User: The target is a DUF3847 domain-containing protein.

Target sequence: MEALNRKPDLSPRRSMMLDEQTRIEEIGMTVREQRRIACDKHLSDEDKGLCVIAAKILVNGQRIVFDDLMDCFTTEELEKITAFLFPDKAEDGEKKA

Starting antibody Fv, with heavy (HC) and light (LC) chains each numbered sequentially: VH: QVHLQQSGAELMKPGASVKISCKATGYDISFSEIEWVKQRPGHGLEWLGEIVPYFNVKHYNEKFKGKATFTTDTSSNTAYMQLSSLTSEDSAVYYCSRWDSAKGESYWGQGTSVTVSS VL: DIVMTQATPSIPVTPGESVSISCRSNKSIVDDDGNTDLYWFLQRPGQSPRLLIFRVSNRASGVPDRFSGSGSGTAFTLRISRVEAADVGIYFCLQYYDQTSTFGAGTKLELK

Expert: All structures and binding outcomes here are computed predictions, not measurements.

User: What happens with HC E to A at position 33, HC Y to F at position 54 and LC Q to Y at position 99?

Expert: Predicted binding is about the same, so the starting design remains the current lead. HC A33 gives up salt bridges to target K41 and K48. HC F54 stays against target F86 but loses target V52 and, lacking a hydroxyl, the hydrogen bond to target K56. New packing of LC Y99 against target R35 and C39 may offset these losses.

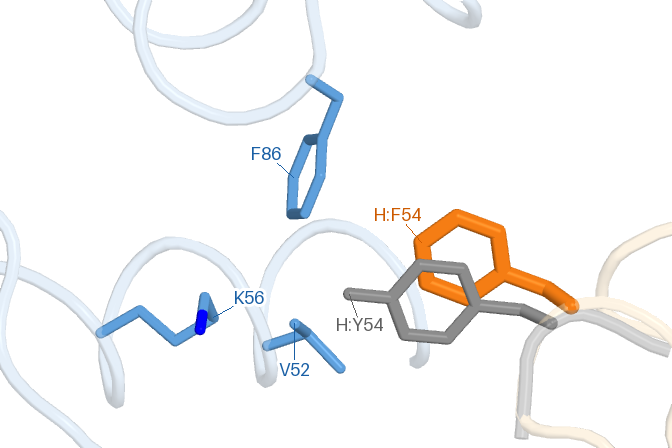
HC Y to F at position 54 (old side chain gray, new orange) is shown with target V52, K56 and F86 (blue). These views use one predicted model apiece and draw its polar contacts as dashes; only those that persist from model to model count as bonds in the text.

User: What about LC N to E at position 58, LC D to N at position 98 and LC Q to Y at position 99?

Expert: This design comes out ahead in the prediction and becomes the current lead. LC Y99 lays its ring against target R35 and C39, which glutamine only grazes. That plausibly helps, since the other two positions make no lasting target contact, but the three effects cannot be separated.

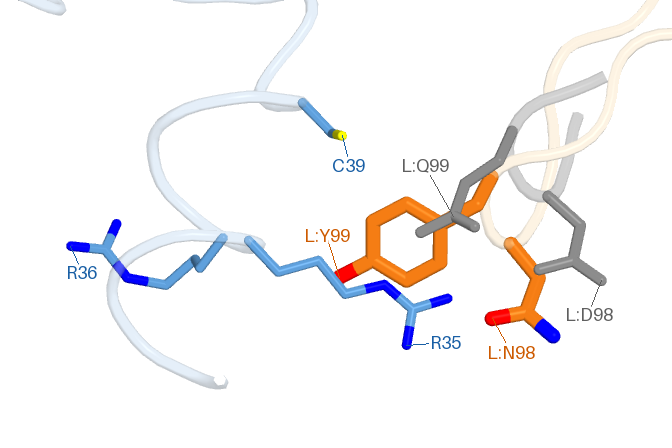
LC Q to Y at position 99 and D to N at position 98 appear with target R35, R36 and C39.

User: And HC E to A at position 33, V to I at position 57 and A to D at position 102?

Expert: Predicted binding is weaker. HC A33 again forfeits both salt bridges, and HC I57 shifts from target A38 to Q34 and R35. HC D102 keeps contact with target S44 but loses L43, while HC F55 comes off target I37.

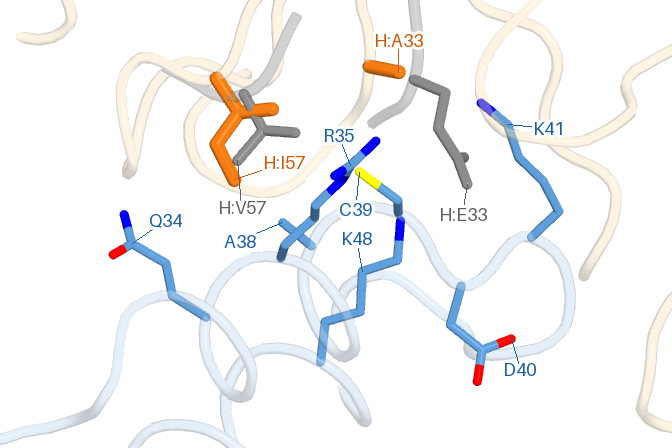
HC V to I at position 57 and E to A at position 33 appear with target Q34, R35, A38, K41 and K48.

User: How about HC F to N at position 31, HC E to T at position 50 and LC Y to Q at position 96?

Expert: The design falls far behind in the prediction, with no reliable placement on the target. In the current lead, HC F31 rests against target D45, K48 and G49, while HC E50 pairs with target K41 and LC Y96 lies against it. Removing two rings and a charge probably strips away too much support.

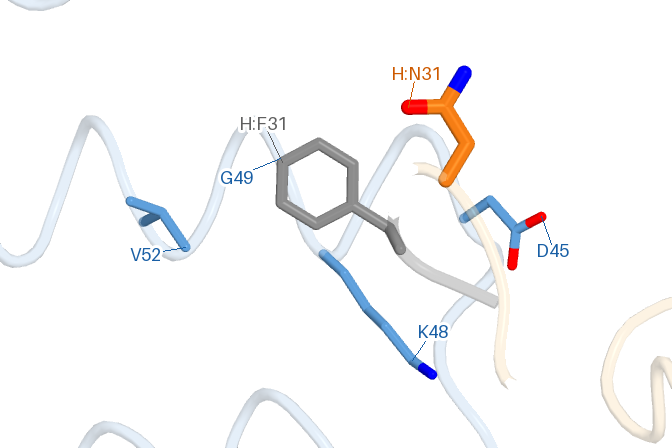
HC F to N at position 31 is overlaid on the current lead's pose, beside target D45, K48, G49 and V52.

User: What follows from HC G to R at position 26, HC S to K at position 101 and LC Y to F at position 39?

Expert: Predicted binding weakens. HC R26 loses glycine's backbone hydrogen bond with target A97. HC K101 trades a hydrogen bond to the target K41 backbone for packing against that lysine, perhaps bringing like charges too close. LC F39 loses a faint contact with the same residue.

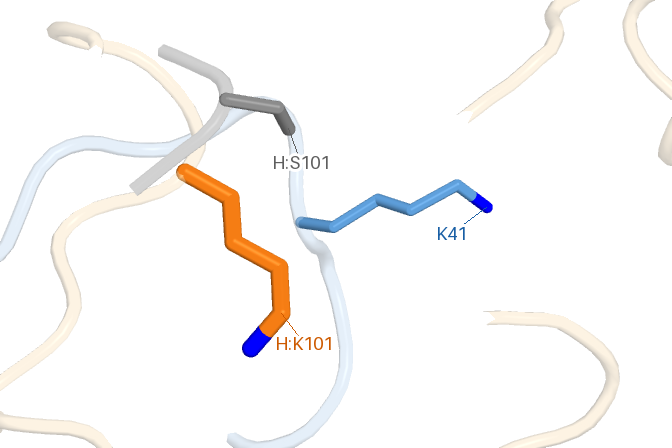
HC S to K at position 101 is shown beside target K41.

User: And HC S to R at position 32 with HC S to R at position 101?

Expert: Predicted binding is much weaker, and the complex cannot be modelled confidently. In the current lead, HC S32 brushes target D45 and HC S101 hydrogen-bonds to the target K41 backbone. Two long, charged side chains may not fit there.

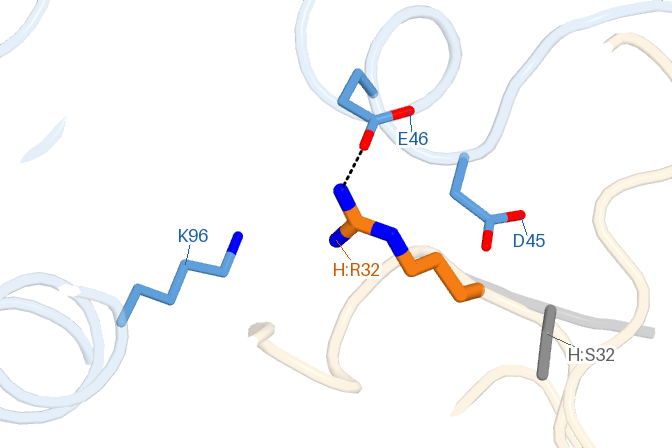
HC S to R at position 32 appears with target D45, E46 and K96.

User: What about HC S to H at position 32, Y to D at position 54 and V to S at position 57?

Expert: This comes out far behind in the prediction, without a dependable pose. The current lead has HC Y54 lightly touching target V52 and F86, and HC V57 against target A38. Aspartate and serine probably suit these nonpolar surfaces poorly, though HC H32 may also contribute.

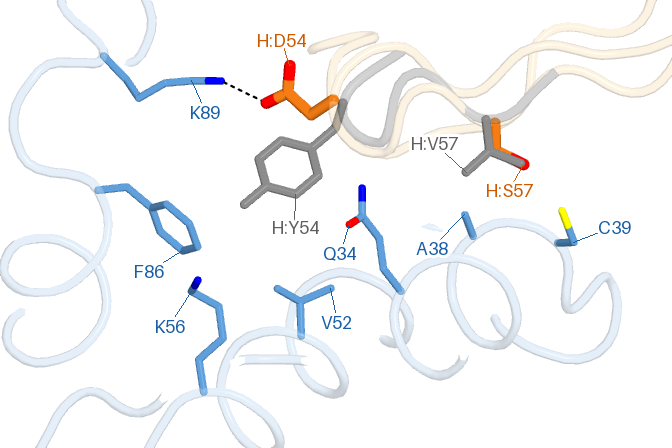
HC V to S at position 57 and Y to D at position 54 appear with target A38, V52 and F86.

User: How does HC Y to F at position 54 fare with HC S to A at position 101?

Expert: Predicted binding is stronger, making this the current lead. HC F54 settles against target F86, which tyrosine only skims in the previous lead. HC A101 gives up the hydrogen bond to target K41, so that bond appears dispensable. Closer aromatic packing may explain the gain, but neither mutation is tested alone.

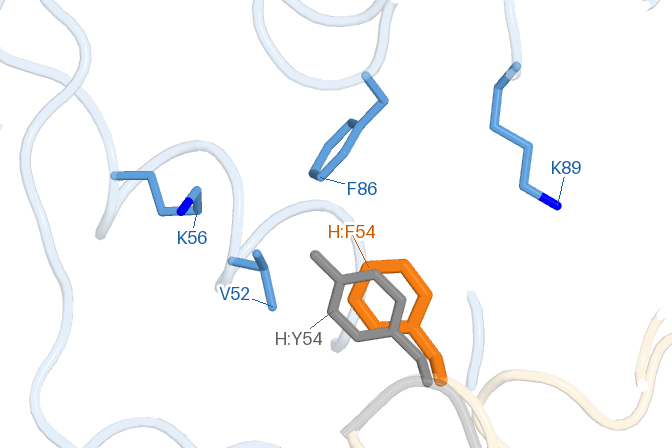
HC Y to F at position 54 is shown with target V52, K56, F86 and K89.

User: And HC V to T at position 52 with HC F to S at position 55?

Expert: Predicted binding is far weaker, and no trustworthy pose emerges. In the current lead, HC V52 meets target A38, and HC F55 spans target Q34, A38 and V52. Adding hydroxyls and removing the ring probably disrupts this hydrophobic patch.

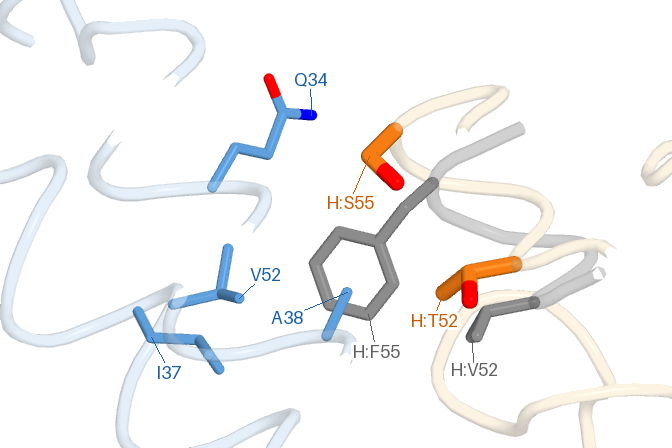
HC F to S at position 55 and V to T at position 52 appear with target Q34, I37, A38 and V52.

User: What about HC E to A at position 33, HC E to N at position 105 and LC D to E at position 32?

Expert: The design comes out behind in the prediction. HC A33 loses the salt bridges to target K41 and K48, and LC Y96 loses its hydrogen bond to the target C39 backbone. The other mutated positions have no stable target contact before or after.

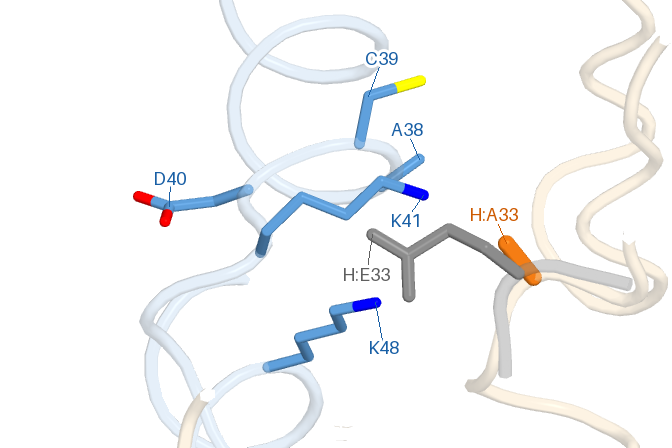
HC E to A at position 33 is shown with target K41, K48 and nearby residues.

User: What happens with HC Y to I at position 27, HC R to I at position 98 and LC D to S at position 37?

Expert: Predicted binding is much weaker. Uncharged HC I98 cannot keep the salt bridge to target D45, and both LC S37 and LC R55 lose hydrogen bonds to target H42. HC position 27 only grazes target D45 either way, so the lost polar contacts are the likelier cause.

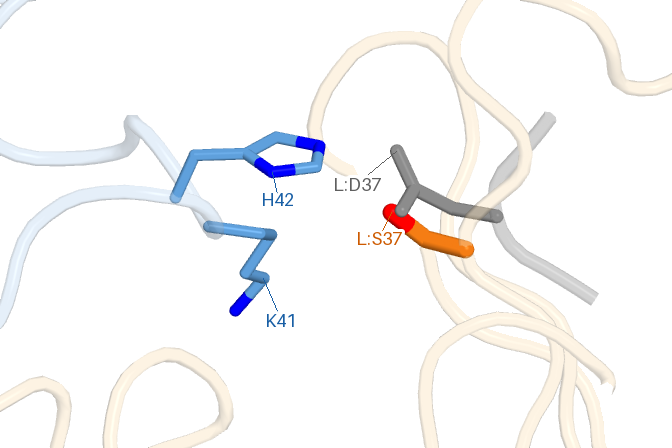
LC D to S at position 37 appears beside target K41 and H42.

User: And HC D to A at position 28, V to D at position 57 and A to R at position 102?

Expert: This lands far behind in the prediction, with its pose unresolved. In the current lead, HC D28 brushes target D45, HC V57 meets target A38 and HC A102 meets target S44. Placing charges at those two packing sites may be costly.

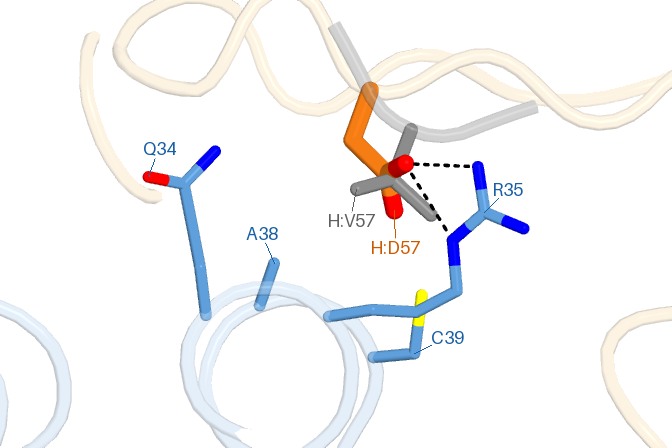
HC V to D at position 57 is shown with target Q34, R35, A38 and C39.

User: How about HC E to A at position 33, HC S to Y at position 106 and LC L to F at position 38?

Expert: Predicted binding is stronger, and this becomes the current lead. HC A33 and HC E35 lose their salt bridges, but HC W99 now lies against target K41 and hydrogen-bonds to its backbone. HC F55 reaches target K48, and a like-charge pairing of HC D100 with target D45 disappears. Neither HC Y106 nor LC F38 steadily touches the target, so they may act indirectly by reshaping the loops.

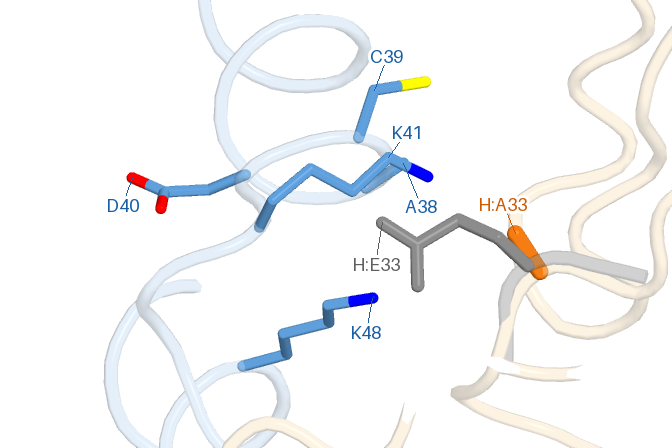
HC E to A at position 33 appears with target A38, C39, D40, K41 and K48.

User: What about HC R to E at position 98, LC Y to F at position 39 and LC Y to S at position 96?

Expert: The prediction puts this far behind, with no credible pose. HC E98 reverses the charge that pairs with target D45, probably creating repulsion. LC S96 also removes a ring from beside target K41, which LC Y39 touches only lightly in the current lead.

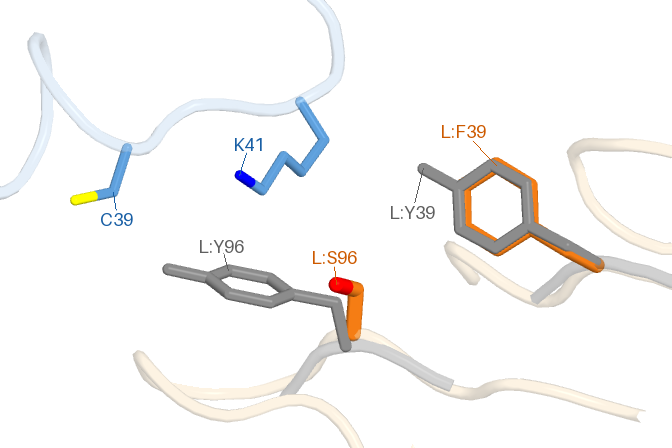
LC Y to S at position 96 and Y to F at position 39 are overlaid on the current lead's pose, near target C39 and K41.

User: And HC F to L at position 55 with LC Y to W at position 96?

Expert: Predicted binding is weaker. HC L55 keeps target Q34 and A38, adding a backbone hydrogen bond to the former, but loses target I37, K48 and V52. LC W96 retains target K41 and adds C39, apparently too little to make up for leucine's shorter reach.

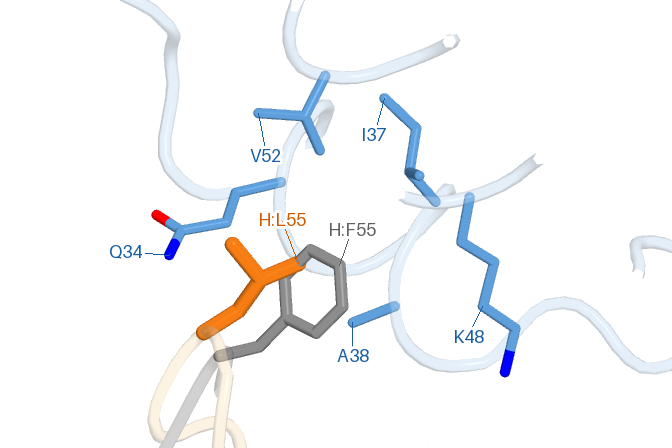
HC F to L at position 55 is shown with target Q34, I37, A38, K48 and V52.

User: What follows from HC F to M at position 31, HC A to G at position 101 and LC N to D at position 35?

Expert: Predicted binding is far weaker, and the pose shifts. HC M31 leaves the patch at target D45, K48 and G49 and merely grazes target R36. HC G101 and LC D35 both lose target H42, with the aspartate pairing with target K41 instead. Any of the three could drive the shift.

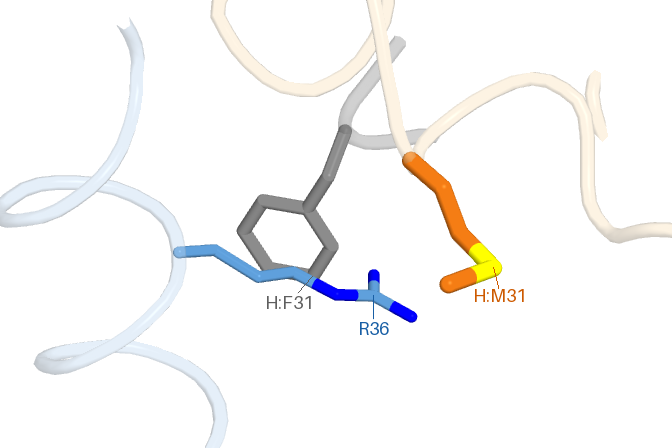
HC F to M at position 31 appears near target R36, with the current lead overlaid on the new pose.

User: Which design is best overall?

Expert: The current lead, whose predicted binding is far stronger than the starting design's, though its modelled interface is only moderately confident. It carries HC A33, F54, A101 and Y106, and LC F38, E58, N98 and Y99.

Final sequence: VH: QVHLQQSGAELMKPGASVKISCKATGYDISFSAIEWVKQRPGHGLEWLGEIVPFFNVKHYNEKFKGKATFTTDTSSNTAYMQLSSLTSEDSAVYYCSRWDAAKGEYYWGQGTSVTVSS VL: DIVMTQATPSIPVTPGESVSISCRSNKSIVDDDGNTDFYWFLQRPGQSPRLLIFRVSERASGVPDRFSGSGSGTAFTLRISRVEAADVGIYFCLQYYNYTSTFGAGTKLELK

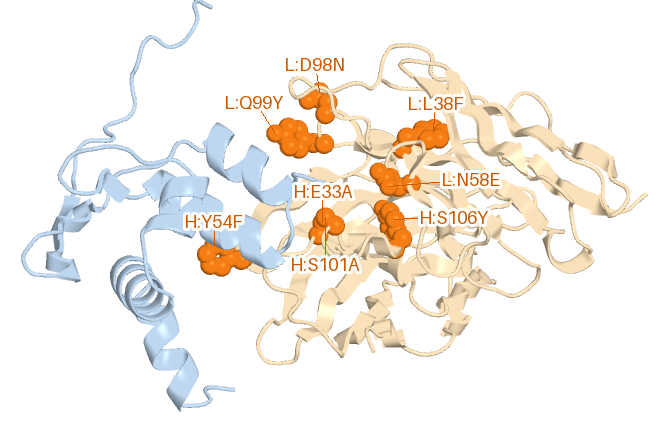
The whole complex shows the target in pale blue, the binder in pale orange and the mutated side chains as orange spheres.

User: What does this target want from a binder?

Expert: The predictions favor aromatic packing supported by specific polar contacts, although grouped mutations make each residue's role an inference. HC F31 and F55 cover the target helices, HC F54 meets target F86, LC Y96 and HC W99 contact target K41, and LC Y99 lies against target R35 and C39. Valines at HC positions 52 and 57 suit target A38.

The favored designs also keep positive HC R98 opposite target D45, negative HC E50 opposite target K41, and LC N35, D37 and R55 around target H42. The HC E33 salt bridges appear expendable only alongside certain other mutations.

The predictions argue against removing the rings, making the hydrophobic patch polar, losing the positive charge at HC position 98, or putting bulky, basic side chains at HC positions 32, 101 and 102.